# Reshaping an antibody interface on a DUF4760 domain

The antibody covered a largely helical surface of a DUF4760 domain-containing protein from unclassified Leptolyngbyaceae. Acidic and basic side chains mingled there with tyrosines, and the site extended onto neighbouring loops.

Target: MKSEVTDILNFFEEMALAINSKLVDENTLRGFFRGIVLTHVEKFYPWIKRRREIANSEKVFQSITELYERWQNGDGKQI

Starting antibody Fv: VH: EVQLQQSGAELVKAGASVKLSCPASGLNSTLDYMHWVKQRPEQGLEWIGRIDLDEGLTKFDPKFQGKATITADTSSNTAYLQLSSLTSEDTAVYYCARQFITTIDYWGQGTTLTVSS VL: DIQMTQSSSSFSVSLGDRVTITCKATEDIRNRLAWYQQKPGSAPRLLISGASNLRTGVPSRFSGSGSGKDYTLSITSLQTEDVATYYCQQRYESPPTFGGGTKLEIK

Here is the predicted structure of the unmutated complex.
């Protein structure tokens, strides 16, 4: 099944929600996770698109894609 | 390098249909949507709809339901916009634009459609 | 649908000016806003995504800011090549609507 992909994406979504809600220090986490986030969102984006179509909602996995967009710029100097 | 080379200008009689094309190169179609945007003379930009270049699924602004049809040929990374029952209100420049993940980052040069009465 | 309003349709500006263009949404769009530049006869060009993320290759005199419903595009030290029409677009929900545009004109 694809439950492993869903579990990974749910973990990233919860992390992104915490970052976007200012519950954790974004600059520190960007230093550790930027490459991992960019890579995994790009790798699994076809799967994210399908989940959005099934749910008829652009908001599915919204937090991780918001974070992706923000972290795609710069080398860790942006915020 | 991404390139969107839109088809040439069209002059079409009212009541007819037209099909505009947007062949693309340099894409990763599994990550992309193609958008269509209308701009009437001296007017702003209007979003028509988009197509998932991998799955072929579409979404439209309700204003264009029944007017616009969007299709794609995934083997050639070409998107198409078909407009039906043309009127003078359809006279505009039509842009295709590539979305990569979250961002619309490349635009075609636009195709001018003129609808004669 | 979320409506996007750019309250000024045009500005008369001078070279070297600081210019601020505003865009207001009818709902919170959570910084999911893009800014585009369009010169006459040309396609739009992406300047800023995610309200404040400057696209590679765009001059640093451009910046974006704002949150919630209210967003701005700023140009410091206006150059001749910056004379254009500027559009915002919300990308928070479908249909991803555009603002009406703000045209910069030289005095």
């Amino acid at each position: 099944m694809k439950s492993e992909v869903t579990d990974i994406l749910n973990f990233f979504e919860e992390m992104a929600l915490a970052i976007n809600s200012k519950l954790v220090d974004e600059n520190t986490l960007r230093g550790f996770f930027r490459g991992i986030v960019l890579t995994h969102v790009e790798k699994f984006y076809p799967w994210i698109k399908r989940r959005r179509e099934i749910a008829n909602s652009e908001k599915v996995f919204q937090s991780i894609t918001e974070l992706y967009e923000r972290w795609q710029n710069g080398d860790g100097k942006q915020i | 390098e991404v390139q969107l080379q839109q088809s040439g200008a069209e002059l079409v009689k009212a009541g007819a249909s037209v099909k505009l094309s947007c062949p693309a190169s340099g894409l990763n179609s599994t990550l992309d949507y193609m958008h269509w945007v209308k701009q009437r003379p001296e007017q702003g930009l209007e979003w028509i709809g988009r197509i998932d270049l991998d799955e072929g699924l579409t979404k439209f602004d309700p204003k264009f339901q029944g007017k616009a049809t969007i299709t794609a040929d995934t083997s050639s990374n070409t998107a198409y916009l078909q407009l039906s029952s043309l009127t003078s209100e359809d006279t505009a420049v039509y842009y295709c634009a590539r979305q990569f993940i979250t961002t619309i980052d490349y635009w075609g040069q636009g195709t001018t459609l003129t609808v004669s009465s | 649908d979320i409506q996007m309003t750019q309250s000024s349709s045009s500005f008369s500006v001078s070279l070297g000016d600081r210019v601020t263009i505003t865009c207001k949404a009818t709902e919170d769009i959570r910084n999911r806003l893009a800014w585009y530049q369009q010169k006459p006869g040309s396609a739009p060009r992406l300047l800023i995504s995610g309200a404040s993320n400057l696209r590679t290759g765009v001059p640093s005199r451009f910046s974006g800011s704002g949150s919630g419903k209210d967003y701005t595009l700023s140009i410091t030290s206006l150059q001749t090549e910056d004379v254009a029409t500027y559009y915002c677009q919300q990308r928070y929900e479908s249909p991803p609507t555009f603002g009406g545009g703000t045209k910069l004109e030289i005095k």

Structures and binding changes were computed by a model, and none was measured experimentally. H: and L: mark the antibody's heavy and light chains, each numbered sequentially rather than by an antibody scheme, and unprefixed residues belong to the target. Each step was built on, and compared with, the best design so far.

## 1. L:G50D + L:N53Y

Predicted affinity held steady with L:G50D + L:N53Y, both in CDR-L2. L:Asp50 traded glycine's backbone hydrogen bond to Glu69 for a salt bridge with Arg70, but brought its negative charge near Glu69. L:Tyr53 reached further than asparagine, lying against Arg70 and Gln78 and hydrogen bonding to Glu26. Repulsion may have offset these gains, and the pair was dropped.

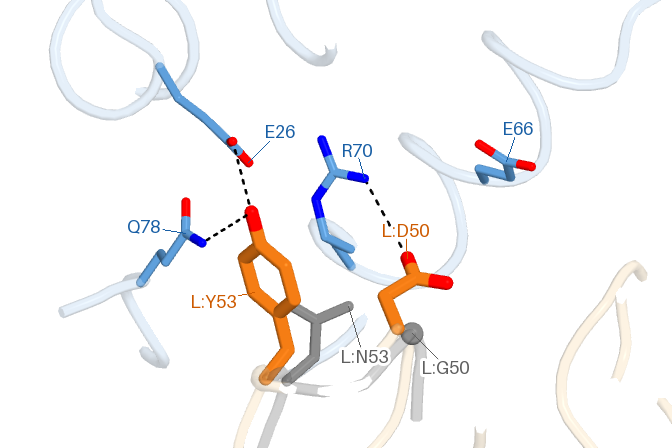
L:G50D + L:N53Y near Glu26, Glu66, Arg70 and Gln78, with the old binder overlaid on the new pose (old side chains gray, new ones orange, target residues blue). Here and below, any dashes link polar atoms that lie close in one sampled model; the text counts only contacts that most of the models share.

## 2. H:D52R + L:N53G

H:D52R + L:N53G left predicted affinity about the same. In CDR-H2, H:Asp52 had paired with Lys49. Arginine paired with Glu53 instead and placed like charge beside Lys49, which found a new partner in H:Asp54. The L:Gly53 backbone bonded to Asn73. The mixed charges on this helix apparently accommodated either sign, but neither substitution was kept.

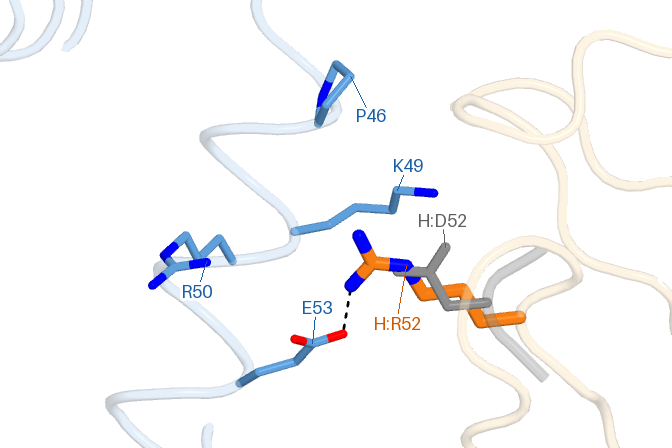
H:D52R with Pro46, Lys49, Arg50 and Glu53.

## 3. H:Y33Q + H:D52E

With H:Y33Q + H:D52E, predicted affinity was again essentially unchanged. In CDR-H1, glutamine only grazed Lys49, against which the tyrosine had rested. The longer H:Glu52 lost the Lys49 salt bridge and approached the like-charged Glu53. H:Asp54 took over the bridge, perhaps cushioning the loss. The starting design remained the best so far.

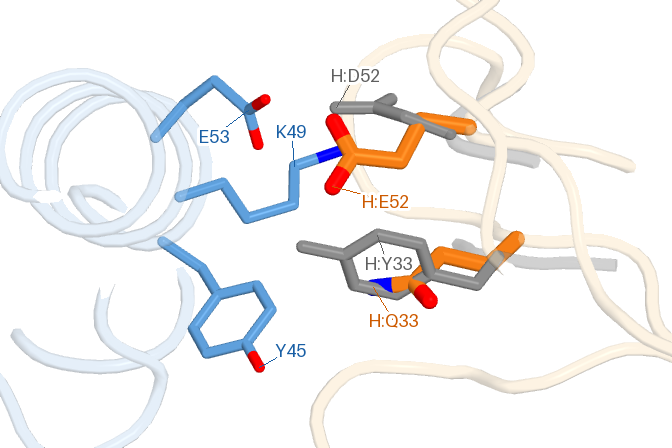
H:Y33Q + H:D52E beside Tyr45, Lys49 and Glu53.

## 4. H:F100Y + L:R30L

H:F100Y + L:R30L made no appreciable difference to predicted affinity and was set aside. The CDR-H3 ring only brushed Glu42, Tyr68 and Gln72, with or without a hydroxyl. In CDR-L1, leucine stayed as marginal to Gln62 and Glu66 as arginine had been, so little was probably at stake.

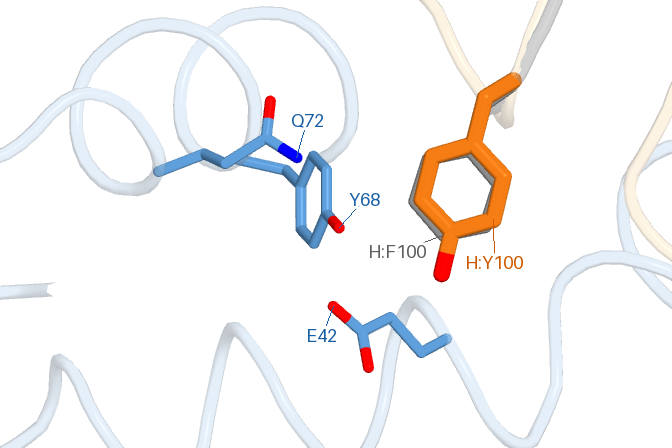
H:F100Y near Glu42, Tyr68 and Gln72.

## 5. H:T30S + H:D54E

Predicted affinity increased with H:T30S + H:D54E, and both were carried forward. H:Ser30 in CDR-H1 preserved threonine's backbone hydrogen bond to Lys49. H:Glu54 in CDR-H2 made no lasting contact, where aspartate had skimmed Lys49. These contacts did not explain the gain.

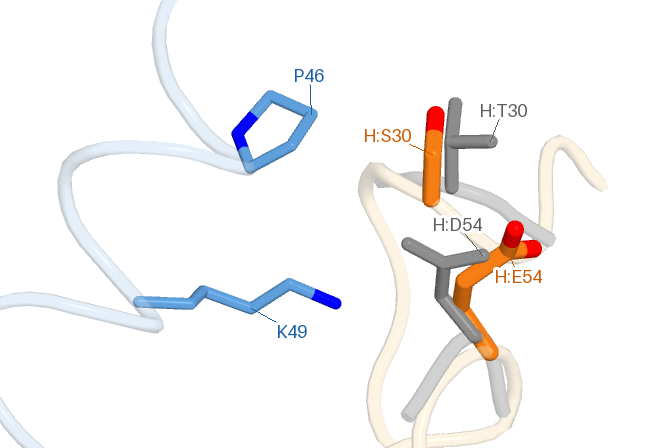
H:T30S + H:D54E with Pro46 and Lys49.

## 6. H:L57I + H:Q99R

After H:L57I + H:Q99R, predicted affinity stayed level. Isoleucine leaned on Glu53 as leucine had. In CDR-H3, glutamine had scarcely reached Tyr45, whereas H:Arg99 hydrogen bonded to it and formed a salt bridge with Glu58. However, it sat near the positive Arg52, and H:Lys59 lost its own bridge to Glu58. Gains and losses may have cancelled, and the pair was not retained.

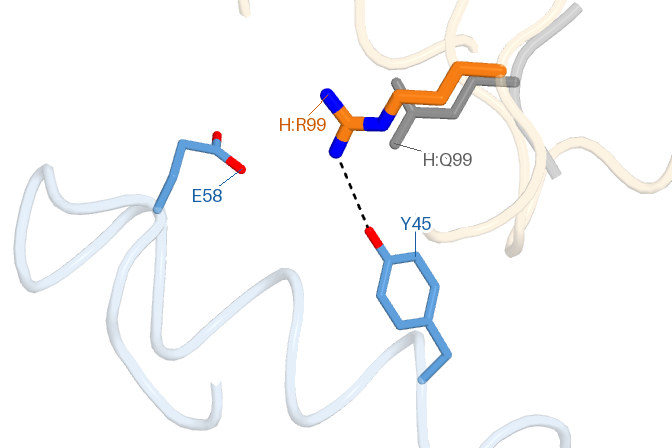
H:Q99R with Tyr45 and Glu58.

## 7. H:Y33F + H:R50I

H:Y33F + H:R50I sharply decreased predicted affinity and was discarded. Phenylalanine still rested against Lys49, but isoleucine in CDR-H2 could not replace the salt bridge from H:Arg50 to Glu58. The backbone bond from H:Asp32 to Lys49 also disappeared. Removing the positive charge was a plausible cause, although neither substitution was tested alone.

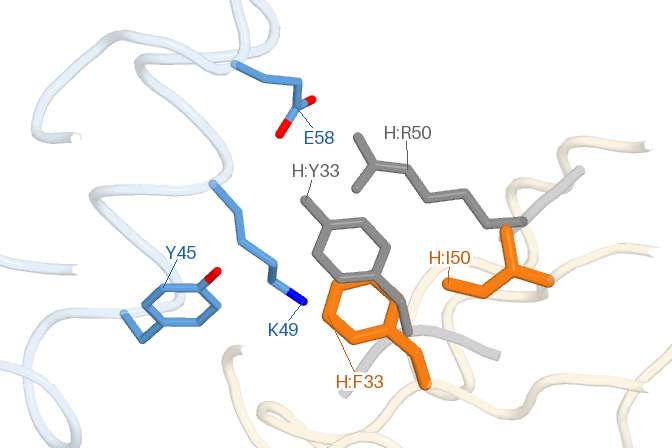
H:Y33F + H:R50I near Tyr45, Lys49 and Glu58.

## 8. H:T102N + L:G50K

Predicted affinity decreased with H:T102N + L:G50K. In CDR-H3, threonine had nestled against Thr65, while asparagine hydrogen bonded to Arg52, Thr65 and Glu69. L:Lys50 exchanged the backbone bond to Glu69 for a Glu66 salt bridge, close to the like-charged Arg70. The binder shifted, separating H:Leu31 from Pro46 and H:Ile101 from Glu42. The new polar bonds seemingly failed to repay the disturbed fit, and both substitutions were dropped.

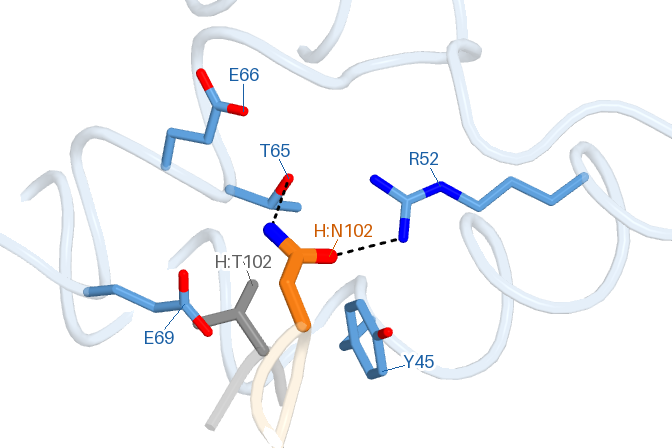
H:T102N among Tyr45, Arg52, Thr65, Glu66 and Glu69.

## 9. H:L57I + H:T102V

H:L57I + H:T102V increased predicted affinity, giving a new best design so far. H:Ile57 maintained the contact with Glu53, and H:Val102 fitted against Glu69 as well as Thr65. Valine resembles threonine with a methyl in place of the hydroxyl, which may have suited the nonpolar parts of those side chains. The gain nevertheless belonged to the pair.

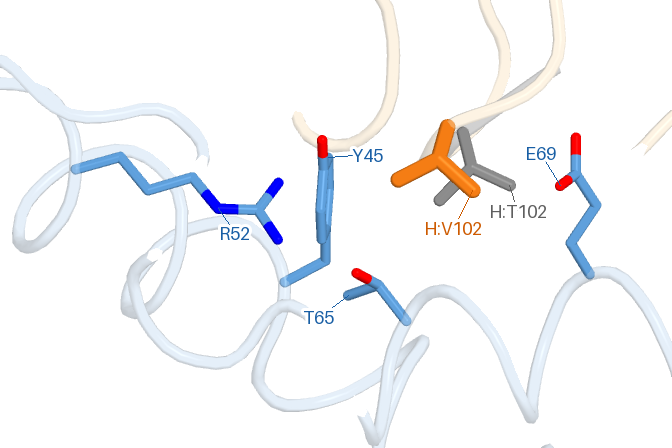
H:T102V with Tyr45, Arg52, Thr65 and Glu69.

## 10. H:S30A + L:Y92F

Removing hydroxyls through H:S30A + L:Y92F had little effect on predicted affinity. Alanine kept the bond to Lys49, as expected for a backbone interaction. In CDR-L3, phenylalanine retained tyrosine's contact with Lys59 but lost that with Gln62. Neither hydroxyl seemed essential, and the best design so far stood.

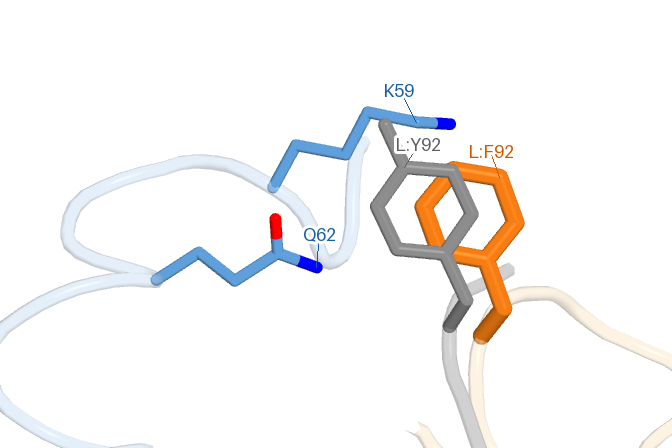
L:Y92F beside Lys59 and Gln62.

## 11. H:L31E + H:V102K

A large decrease in predicted affinity followed H:L31E + H:V102K, which was rejected. H:Leu31 in CDR-H1 had lain against Glu42, Tyr45 and Pro46, and H:Val102 against Thr65 and Glu69. The model could no longer place the binder reliably, so new contacts could not be assigned. Burying a charge at either snug site would likely be costly.

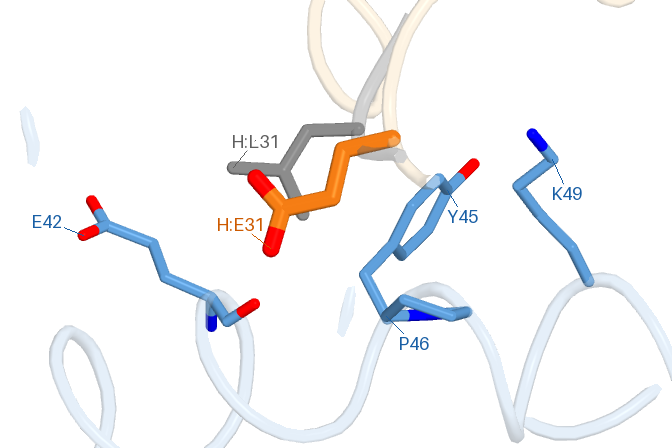
H:L31E with Glu42, Tyr45, Pro46 and Lys49.

## 12. H:Y33L + L:N53H

Predicted affinity hardly moved with H:Y33L + L:N53H. Leucine gave up the tyrosine's packing against Tyr45 and Lys49, while histidine lay along Arg70 as asparagine had. Contacts gained elsewhere, including a salt bridge from H:Glu55 to Arg50, may have compensated. Neither substitution was adopted.

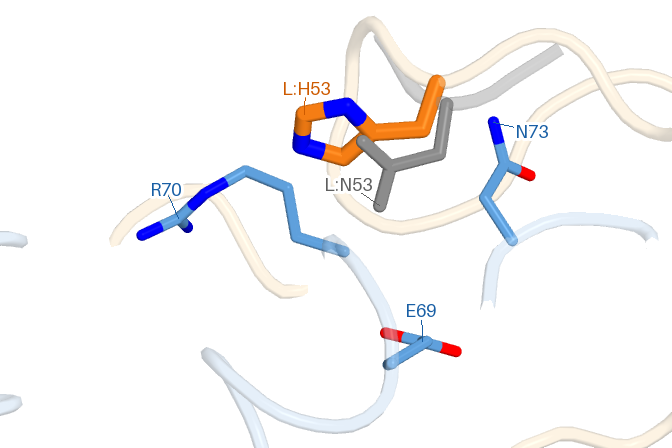
L:N53H near Glu69, Arg70 and Asn73.

## 13. L:S49H + L:T56W

L:S49H + L:T56W produced no real change in predicted affinity. The framework serine had touched Glu69, whereas histidine hydrogen bonded to it and met Gln72. In CDR-L2, tryptophan reached Gly76 and Gln78, where threonine had lacked a stable partner. Meanwhile H:Val102 lost Thr65 and H:Thr103 lost its bond to Glu69. Extra bulk apparently just redistributed contacts, and the pair was left behind.

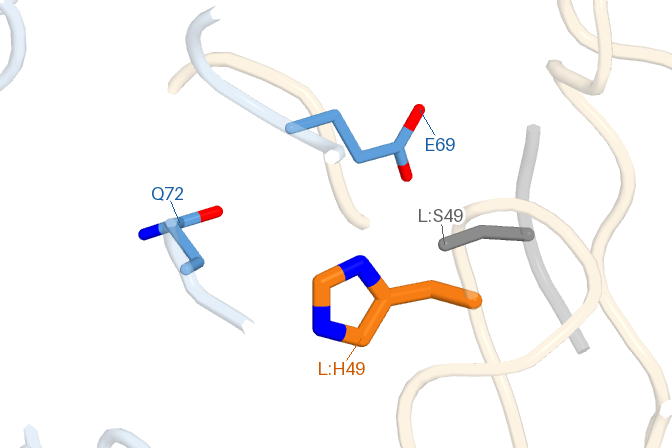
L:S49H with Glu69 and Gln72.

## 14. H:Q99R + H:F100H

With H:Q99R + H:F100H, predicted affinity increased greatly, and both were kept. Unlike glutamine, H:Arg99 bonded to Tyr45 and bridged to Glu58 despite nearby Arg52, while H:Arg50 relinquished Glu58. H:His100 packed against Tyr68 and hydrogen bonded to it, where phenylalanine had only brushed past. H:Tyr33 also bonded to Tyr45, and H:Glu54 paired with Lys49. Arginine had made the same contacts in step 6 without a net gain, suggesting that histidine, the combination or the altered background mattered.

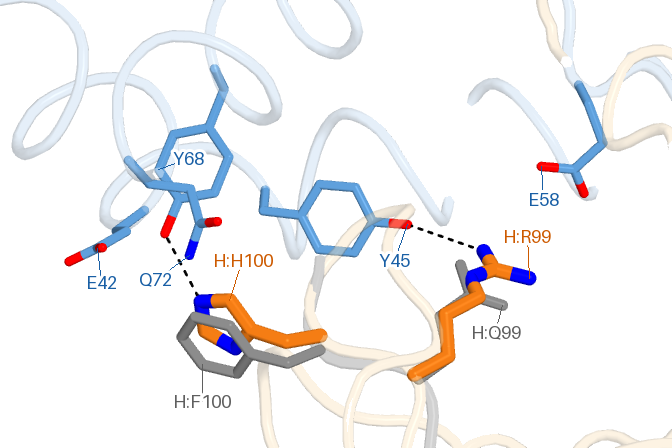
H:Q99R + H:F100H among Glu42, Tyr45, Glu58, Tyr68 and Gln72.

## 15. H:S30A + L:R32K

H:S30A + L:R32K left predicted affinity where it was, and neither was kept. Alanine again preserved the backbone bond to Lys49. In CDR-L1, lysine formed a salt bridge with Glu66, which arginine had by then only grazed, but H:Glu54 lost its bridge to Lys49. The exchange may simply have balanced out.

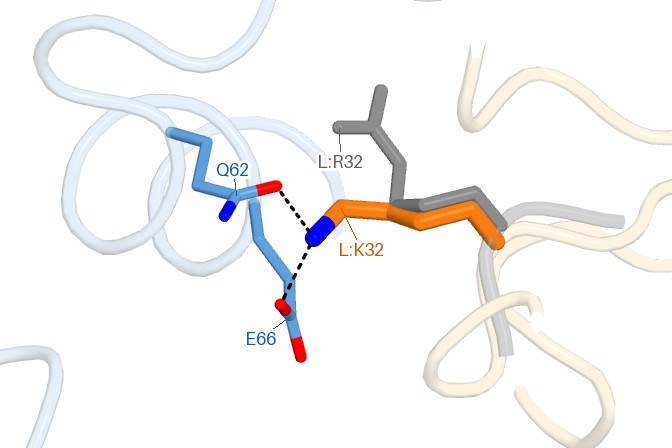
L:R32K near Gln62 and Glu66.

## What this target wants from a binder

The best design overall came from step 14 and carried H:T30S + H:D54E + H:L57I + H:Q99R + H:F100H + H:T102V. Its interface was modelled confidently, and its predicted affinity was far above that of the start.

Final design: VH: EVQLQQSGAELVKAGASVKLSCPASGLNSSLDYMHWVKQRPEQGLEWIGRIDLEEGITKFDPKFQGKATITADTSSNTAYLQLSSLTSEDTAVYYCARRHIVTIDYWGQGTTLTVSS VL: DIQMTQSSSSFSVSLGDRVTITCKATEDIRNRLAWYQQKPGSAPRLLISGASNLRTGVPSRFSGSGSGKDYTLSITSLQTEDVATYYCQQRYESPPTFGGGTKLEIK

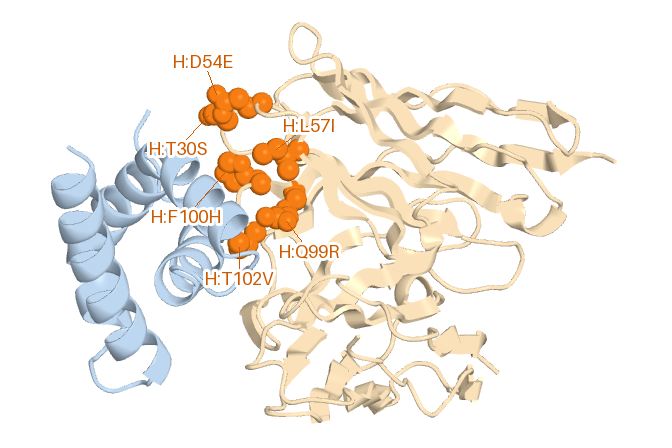
The final complex, with the target pale blue, the binder pale orange and side chains differing from the start as orange spheres.

The predictions favor nonpolar side chains against the helices: H:Leu31 at Glu42 and Tyr45, H:Ile101 between those residues and Thr65 and Tyr68, and compact H:Val102 at Thr65 and Glu69. Beside these, they favor the combination of H:Arg99, reaching Tyr45 and Glu58, and H:His100, a polar ring that engages Tyr68.

Around this core, the favored arrangement keeps H:Arg50 positive near Glu53 and Glu58, with acidic CDR-H2 residues facing Lys49 and Arg50, although H:52 tolerated charge reversal. Small residues suffice at H:30, which binds through its backbone. The light chain supports the edges at Lys59 and from Glu69 to Gly74, where added contacts brought no predicted gain.

With the caveat that substitutions came in pairs, the predictions argue against charges at H:31 and H:102, against removing the charge at H:50, and against polar additions that displace the existing packing.